Side-chain requirements of a minibinder against phosphatidylinositol-4-phosphate 5-kinase

The target is phosphatidylinositol-4-phosphate 5-kinase from Lachnospiraceae.

Target sequence: MKRNLKRLGVFLVAAVLMLTGVQGTKEVWASRQRIEYEDGDIYEGNVNDSTDQKQGKGKYFCTDGTVIAGTWKNDYLNGQGTVIYPNRDRYAGTFKNDKRNGGGTYRFRNGDTYRGKWKNDKMNGKGKYTWRNKRYVTGTWKNGKLNGIATYKNGKYKYTVGVYKGKIVKVYGRKRA

Starting minibinder sequence: MSELEEIKEGMKQLLGMMFAFMKMDGEDPESSEVKEVVDSLKDYLSDEELKELLKEMVERYKEEKEQ

This is the structural model for those sequences.
Amino acid sequence: MKRNLKRLGVFLVAAVLMLTGVQGTKEVWASRQRIEYEDGDIYEGNVNDSTDQKQGKGKYFCTDGTVIAGTWKNDYLNGQGTVIYPNRDRYAGTFKNDKRNGGGTYRFRNGDTYRGKWKNDKMNGKGKYTWRNKRYVTGTWKNGKLNGIATYKNGKYKYTVGVYKGKIVKVYGRKRA
Amino acid sequence: MSELEEIKEGMKQLLGMMFAFMKMDGEDPESSEVKEVVDSLKDYLSDEELKELLKEMVERYKEEKEQ
Repeated sequence: MKRNLKRLGVFLVAAVLMLTGVQGTKEVWASRQRIEYEDGDIYEGNVNDSTDQKQGKGKYFCTDGTVIAGTWKNDYLNGQGTVIYPNRDRYAGTFKNDKRNGGGTYRFRNGDTYRGKWKNDKMNGKGKYTWRNKRYVTGTWKNGKLNGIATYKNGKYKYTVGVYKGKIVKVYGRKRA
Repeated sequence: MSELEEIKEGMKQLLGMMFAFMKMDGEDPESSEVKEVVDSLKDYLSDEELKELLKEMVERYKEEKEQ
């Protein structure tokens, strides 16, 4: 999701404040504000009063219907956050500089879920994809694709499979779950 | 259900997961990359099964976008 943020007049104030030496930590205030951007996006939440940057808890409303809530640091979503996408998919987990990064759960509108690791908006690391009918696959994701040895479970058996770039290349066997 | 049929069902489920990820990323479900992944399943699924599966996944993707 793109966060193209433009604020009227903000850039002039930040430059002046840095030059006057008023950068002591005691002057950093965060107040709750509503910021309306030129593209129609809206932020409601805490703002660093010295820099006019999003800081602390807040919600961001995109014109495409995306809603983002979480912890902001210097205009970036950083820490815990949630996203509701226009198609009603949802993400809940950690962010680093506006990107899904660390542990998180993506819930598809159809009831499927991915719970696991993320890196730069891609599923990357250990994870579990669960279908709404409770079947699941666990394994390692690399750049958004299941890769390596994985376990697929239906209601009766667990299968060990080899996967390369999302393609099943070998079925090793099964055991009762 | 035989072990082969259970493996076929598992492969259909994993292909459906791939379509879910493509929808998450806004990717084209009729792309050549999708066709390559579907074709890799031909050792496990008949040509008819592959055609039906691809058609079903694409139709489901389009219906969900219309909502």

All structures and binding effects described here are predicted by computation, with no experimental measurement behind them.

(1) The first mutant, Q13A, shortens a helix 1 glutamine that rests against target Trp131 and Arg135 and has a backbone hydrogen bond with Trp131. Predicted binding is essentially unchanged, so the starting design is retained. Ala13 still meets Trp131 and also touches target Tyr152, which suggests that a methyl group can stand in for the longer polar side chain here.

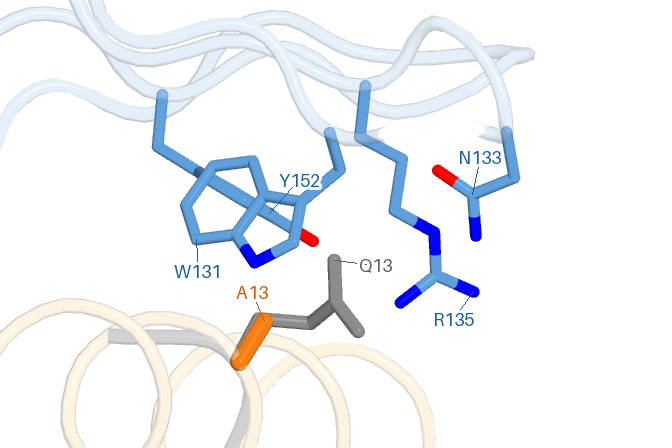
Q13A, with the old side chain in gray, the new one in orange, and target Trp131, Asn133, Arg135 and Tyr152 in blue. In every panel, a dashed line is a polar contact in that particular model; some don't hold up in repeat predictions, and the text doesn't count them.

(2) I7E places a carboxylate where binder Ile7 lies against target Tyr159 and Val171. The calculation strongly disfavors this mutant, and it is dropped. No reliable bound arrangement emerges. A likely explanation is that the aromatic and aliphatic surface suits a hydrocarbon partner and cannot repay the cost of stripping water from a charge.

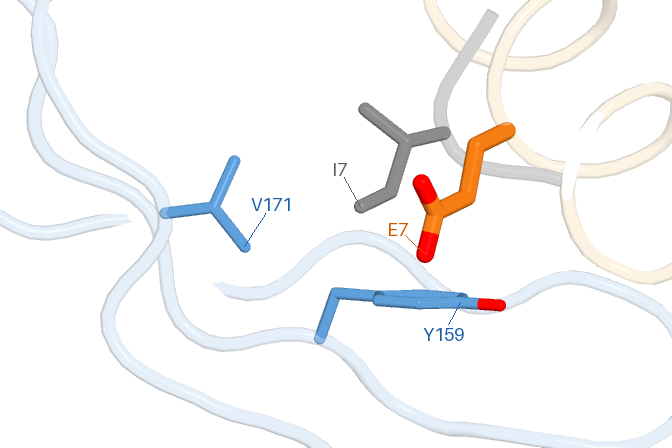
I7E beside target Tyr159 and Val171.

(3) M11L exchanges a flexible helix 1 methionine, in contact with target Ile168, for a branched residue of similar size. The result is a predicted gain, and the mutant becomes the best design so far. Leu11 keeps the Ile168 contact. Elsewhere, binder Leu41 now reaches Ile168 and binder Tyr44 hydrogen bonds to the backbone of target Val171, while binder Gln13 no longer packs against target Arg135. The more compact leucine may let neighboring parts of the binder settle closer to the target.

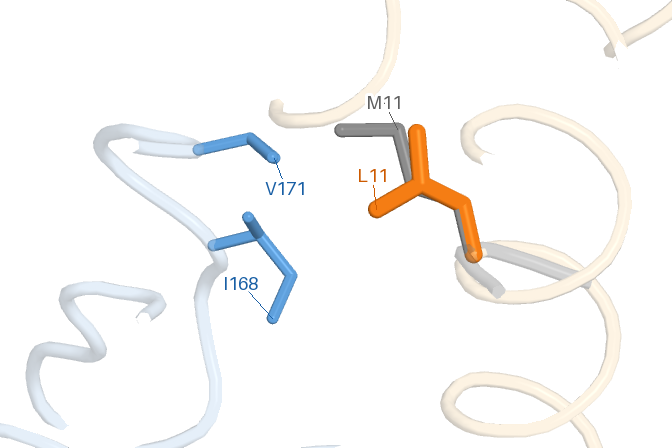
M11L with target Ile168 and Val171.

(4) In E6L, leucine replaces a helix 1 glutamate that leans on target Tyr157, hydrogen bonds to Tyr159 and forms a salt bridge with Arg174. The mutation is predicted to diminish binding greatly and is not kept. The binder can no longer be placed with confidence. Leucine could cover an aromatic ring, but it supplies neither a hydrogen bond acceptor nor a negative charge, which probably accounts for the loss.

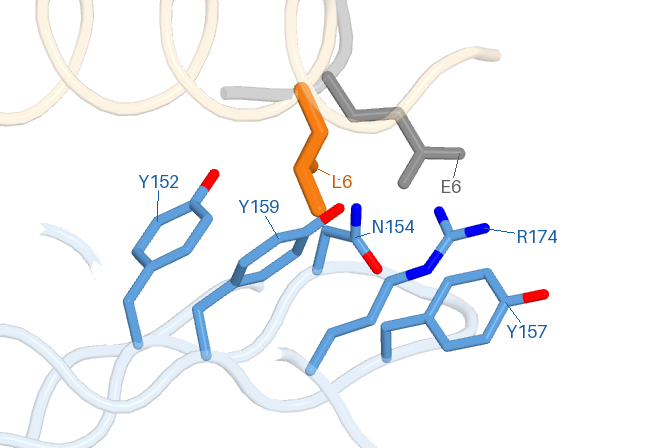
E6L laid onto the earlier design's pose, near target Tyr157, Tyr159 and Arg174.

(5) S40L enlarges a helix 2 serine that only grazes target Lys167 and Ile168. A large predicted loss follows, and serine stays. The modelled complex is too uncertain to give new contacts. Light contact need not mean spare room, and leucine may crowd a place where the helix passes close to the target strand.

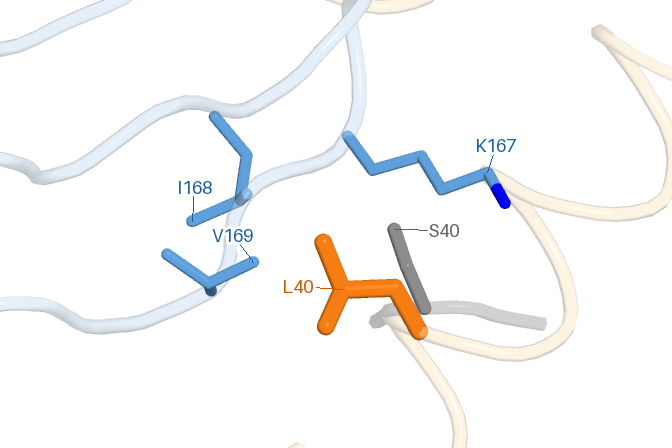
S40L superimposed on the earlier design's pose, with target Lys167, Ile168 and Val169.

(6) E6T/Q13F/F21Y/S40I alters binder Glu6 and Ser40 together with Gln13, which now touches target Trp131 and hydrogen bonds to Arg135 and Tyr152. It also adds a hydroxyl to binder Phe21, seated among target Phe108, Met123, Tyr129 and Trp141. The combination is heavily disfavored by the calculation and is discarded. It yields no dependable pose. A lost salt bridge, added bulk and a polar group in a hydrophobic pocket are all plausible causes that this mutant cannot separate.

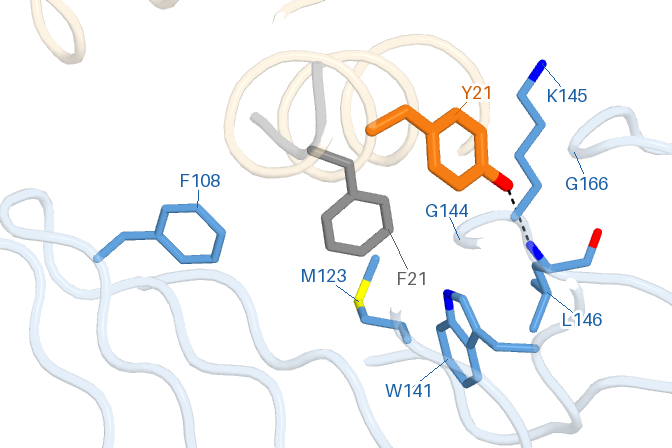
F21Y among target Phe108, Met123, Trp141 and Leu146.

(7) E6D/L14Q/F21A/L41M shortens the acid paired with target Arg174 and removes the ring of binder Phe21 from its pocket. It also replaces binder Leu14, which contacts target Trp131 and Val137, and binder Leu41, which contacts target Ile168. These mutations are predicted to diminish binding sharply, and none is carried forward. The binder's placement is unresolved. Reduced hydrophobic surface at positions 14 and 21 could be responsible, although the shorter reach of aspartate or the change at position 41 may also matter.

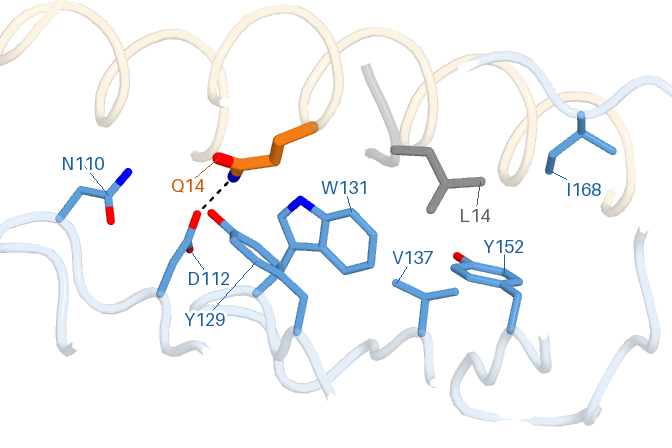
L14Q near target Tyr129, Trp131, Val137, Tyr152 and Ile168.

(8) E6N substitutes a shorter, neutral amide for the glutamate that engages target Tyr157, Tyr159 and Arg174. The predicted loss is large, leaving the M11L mutant as the best design so far. Asn6 merely brushes target Asn154 and Tyr159. Binder Gln13 trades its hydrogen bonds to target Arg135 and Tyr152 for packing contacts and bonds to target Trp131 instead, while binder Leu14 loses Trp131. Polarity alone appears insufficient at position 6, where both charge and length probably count.

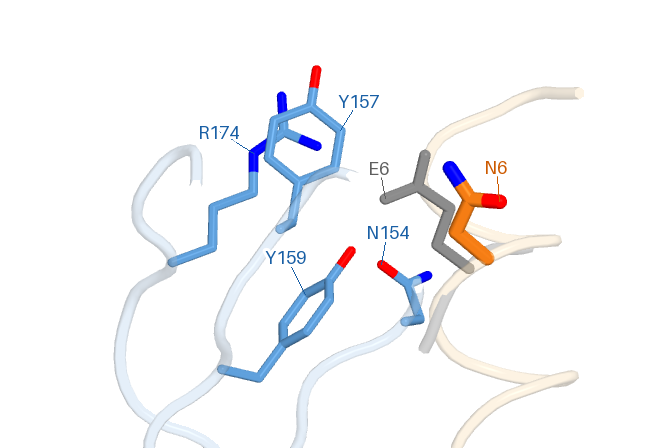
E6N with target Asn154, Tyr157, Tyr159 and Arg174.

(9) L14I moves the branch point of the binder side chain that sits against target Trp131 and Val137. The calculation disfavors the mutant, and leucine is retained. Ile14 contacts target Tyr152 and Ile168 instead, while binder Glu3 gains a salt bridge to target Arg174 and binder Met18 reaches target Gly166. These additions apparently fail to make up for leaving Trp131 and Val137, suggesting that shape matters here as well as hydrophobicity.

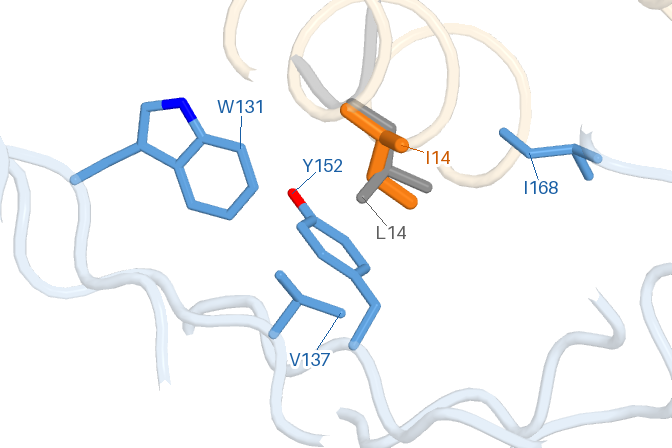
L14I amid target Trp131, Val137, Tyr152 and Ile168.

(10) E6P introduces proline early in helix 1, in place of the glutamate that contacts target Tyr157, Tyr159 and Arg174. It is rejected with a large predicted loss. No trustworthy complex is obtained. As with leucine and asparagine, the missing carboxylate is a likely cause, and proline may also distort the helix because it lacks a backbone amide hydrogen.

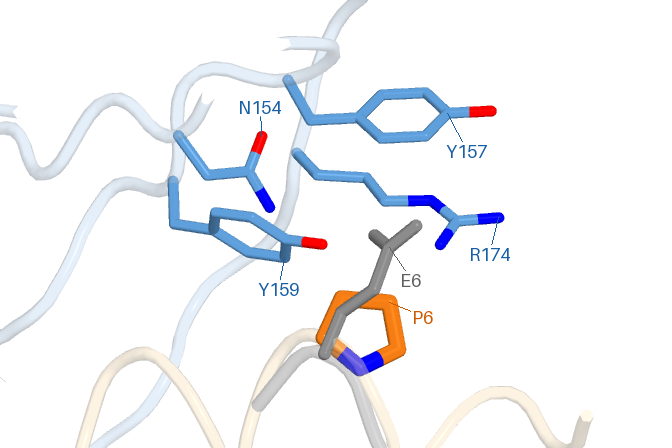
E6P beside target Asn154, Tyr157, Tyr159 and Arg174.

(11) M17I puts a beta-branched residue where binder Met17 extends toward target Tyr129, Val137 and Trp141. The mutation is predicted to diminish binding severely and is set aside. The binder adopts a different pose, in which Ile17 touches target Leu146. Methionine's long, pliable chain probably fits between the aromatic rings in a way that the shorter, wider isoleucine cannot.

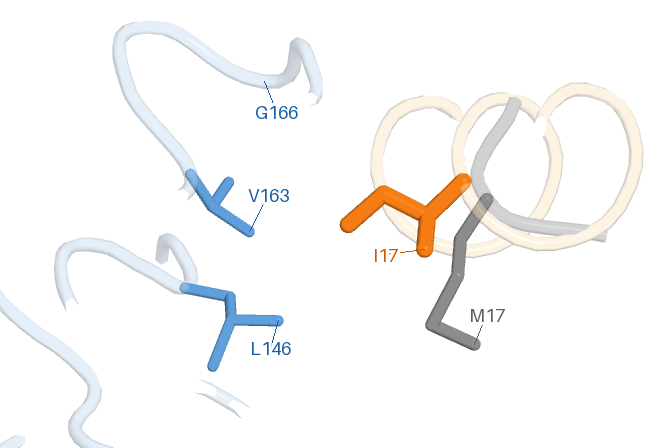
M17I with the old binder laid onto the new pose, showing target Leu146, Val163 and Gly166.

(12) E3Y/A20L/E27Q/Y44F changes binder Glu3, which lies against target Arg174, and binder Ala20, which meets target Phe108. Of the binder loop residues involved, Glu27 has no consistent partner, whereas Tyr44 touches target Val171 and hydrogen bonds to its backbone. The calculation strongly disfavors the set, and it is abandoned. Its binding geometry is uncertain. Crowding at Phe108, or removal of the Glu3 charge or the Tyr44 hydroxyl, could contribute, but none is tested alone.

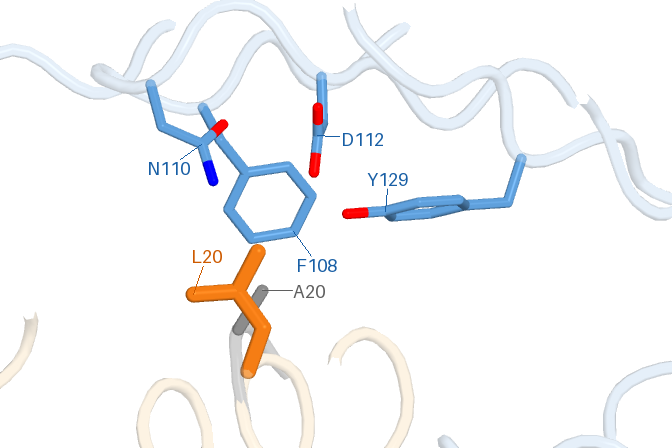
A20L with target Phe108, Asn110, Asp112 and Tyr129.

(13) K23R preserves the positive charge of a helix 1 residue in glancing contact with target Asn87 and Asp89. It is predicted to boost binding and joins M11L in the best design so far. Arg23 makes no persistent contact with the target, so the contacts do not explain the gain.

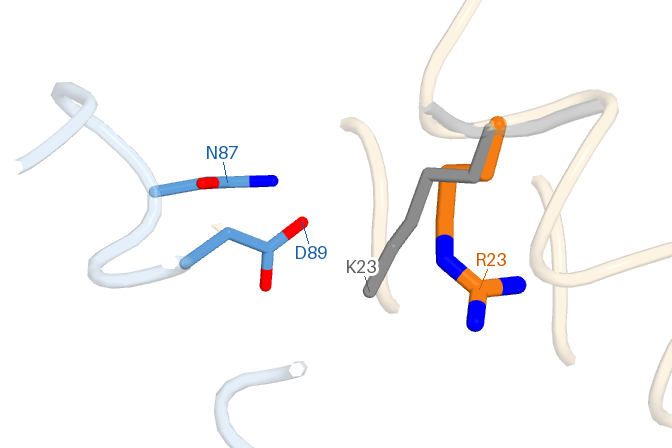
K23R near target Asn87 and Asp89.

(14) Q13A/F21M/M22A/D25M replaces binder Gln13, the partner of target Trp131, Arg135 and Tyr152, and the pocket-filling binder Phe21. It also changes binder Met22, which has no regular target contact, and binder Asp25, which forms a salt bridge with target Lys122. The outcome is a large predicted loss, and the mutant is dropped. Ala13 meets Trp131 and Tyr152, and Ala22 remains without a partner. Met21 keeps target Met123, Tyr129 and Trp141 but exchanges Phe108 for Tyr114, while Met25 touches Lys122 without pairing with its charge. Binder Glu33 gains packing against target Lys145, and binder Leu41 loses target Ile168. Since Q13A alone is neutral in the starting design, the missing ring and salt bridge are likelier causes.

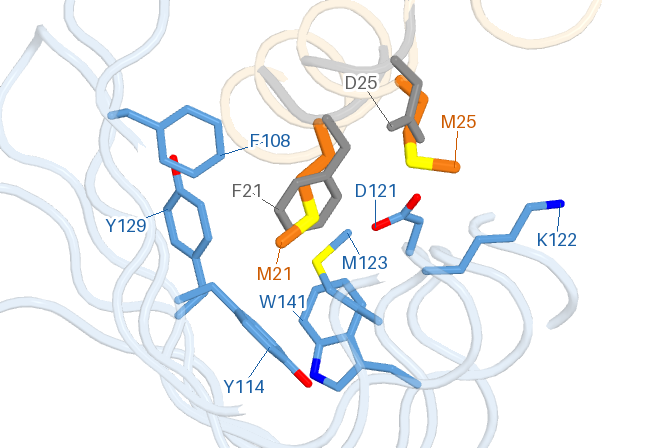
F21M and D25M with target Phe108, Tyr114, Lys122, Met123, Tyr129 and Trp141.

(15) K8R/Q13A/L45F/K65A again removes the glutamine contacting target Trp131, Arg135 and Tyr152. The other binder residues, Lys8 in helix 1, Leu45 in a loop and Lys65 in helix 3, lack lasting target contacts. This mutant is favored by the calculation and becomes the best design so far. Ala13 rests on Trp131, and the other new side chains still have no steady partners. Binder Ser40 now packs against target Ile168, while binder Tyr44 loses its hydrogen bond to the backbone of target Val171. A subtle adjustment of the helices is possible, but no single mutation can be credited.

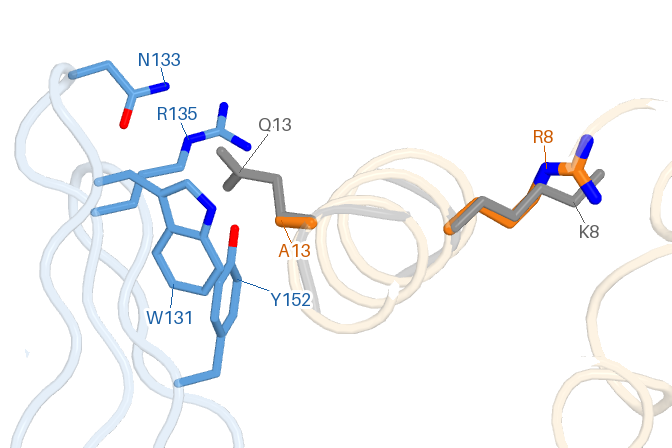
Q13A and K8R, shown with target Trp131, Asn133, Arg135 and Tyr152.

(16) L14P places proline in the middle of helix 1, where leucine contacts target Trp131 and Val137. A large predicted loss rules it out. Pro14 touches both residues and target Tyr129, but the binder sits in a different pose. Leucine's shape is lost, as it is with isoleucine, and proline probably also disturbs the helix that carries most of the interface.

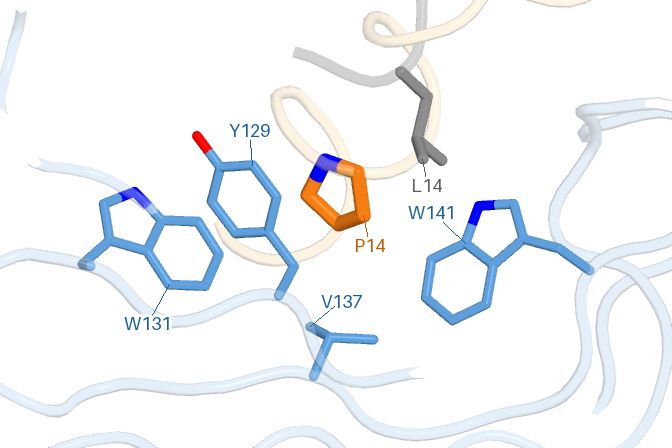
L14P with the old binder superimposed on the new pose, near target Tyr129, Trp131, Val137 and Trp141.

(17) E6I/R23F/E27R/Q67Y replaces binder Glu6, still engaged with target Tyr157, Tyr159 and Arg174, and binder Arg23, which now skims target Phe108. In the binder's loops it changes Glu27, by now in a salt bridge with target Lys122, and Gln67, hydrogen bonded to target Arg109. The set is predicted to diminish binding greatly and is not adopted. In a shifted pose, Ile6 lies on target Tyr159 and Val171, Phe23 has a backbone hydrogen bond with target Asn87, Arg27 has no stable partner, and Tyr67 grazes target Arg88. Binder Glu3 moves from Arg174 to Val171, and binder Ile7 leaves Tyr159 and gains target Ile168. The broken salt bridges probably contribute, consistent with the other Glu6 mutants, though the individual effects are not isolated.

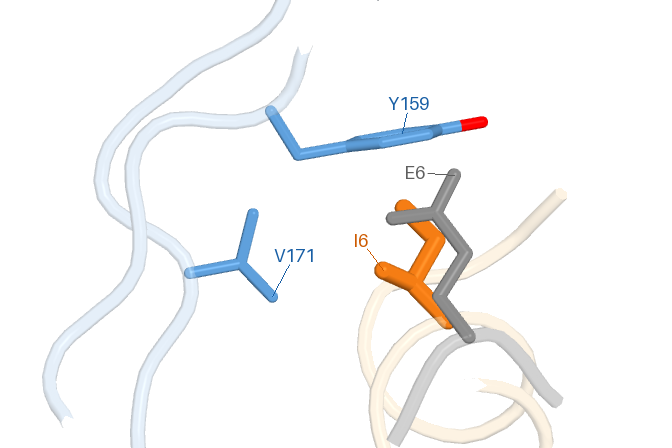
E6I with the old binder laid onto the new pose, beside target Tyr159 and Val171.

The best design overall is mutant 15, which carries K8R/M11L/Q13A/K23R/L45F/K65A. It shows a large predicted gain over the starting design, and its interface is modelled with confidence.

Final sequence: MSELEEIREGLKALLGMMFAFMRMDGEDPESSEVKEVVDSLKDYFSDEELKELLKEMVERYKEEAEQ

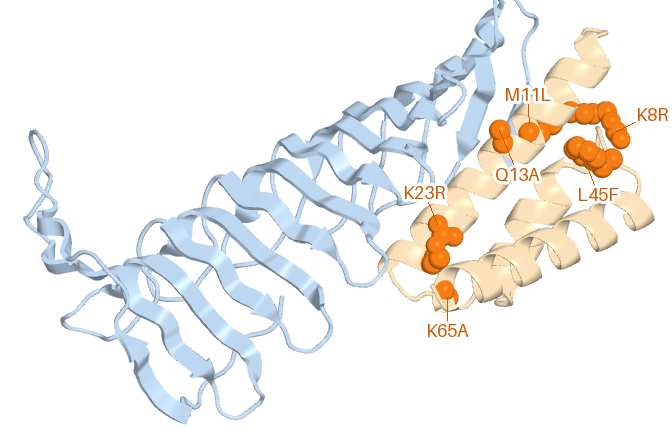
The whole final complex, with the target in pale blue, the binder in pale orange and the side chains that differ from the start as orange spheres.

Against this target, the predictions favor a binder whose first helix lays closely fitted hydrophobic side chains across strands rich in aromatic residues. Binder Ile7 covers target Tyr159 and Val171, and leucine is preferred to methionine at position 11, beside target Ile168. Position 14 favors leucine against target Trp131 and Val137, and position 17 an unbranched methionine against target Tyr129, Val137 and Trp141. Binder Ala20, Phe21 and Met24 continue this surface around target Phe108, although the first two are varied only in combinations and Met24 is untested. Alanine suffices at position 13.

Around this core, the modelled interface pairs binder acids with basic target residues. The clearest preference is for glutamate at position 6, reaching target Tyr159 and Arg174. Less directly tested are the salt bridges from binder Glu3 to target Arg174, Asp25 and Glu27 to target Lys122, Glu33 to target Lys145, and Glu36 to target Lys167. On helix 2, a small serine at position 40 fits against target Lys167 and Ile168 and hydrogen bonds to the Ile168 backbone.

The predictions argue against replacing binder Glu6, placing an acid at position 7, adding bulk at position 40, beta branching at positions 14 and 17, and proline in helix 1. The predicted gains come with conservative substitutions and changes at or beyond the edge of the interface, which preserve both the hydrophobic core and the charges around it.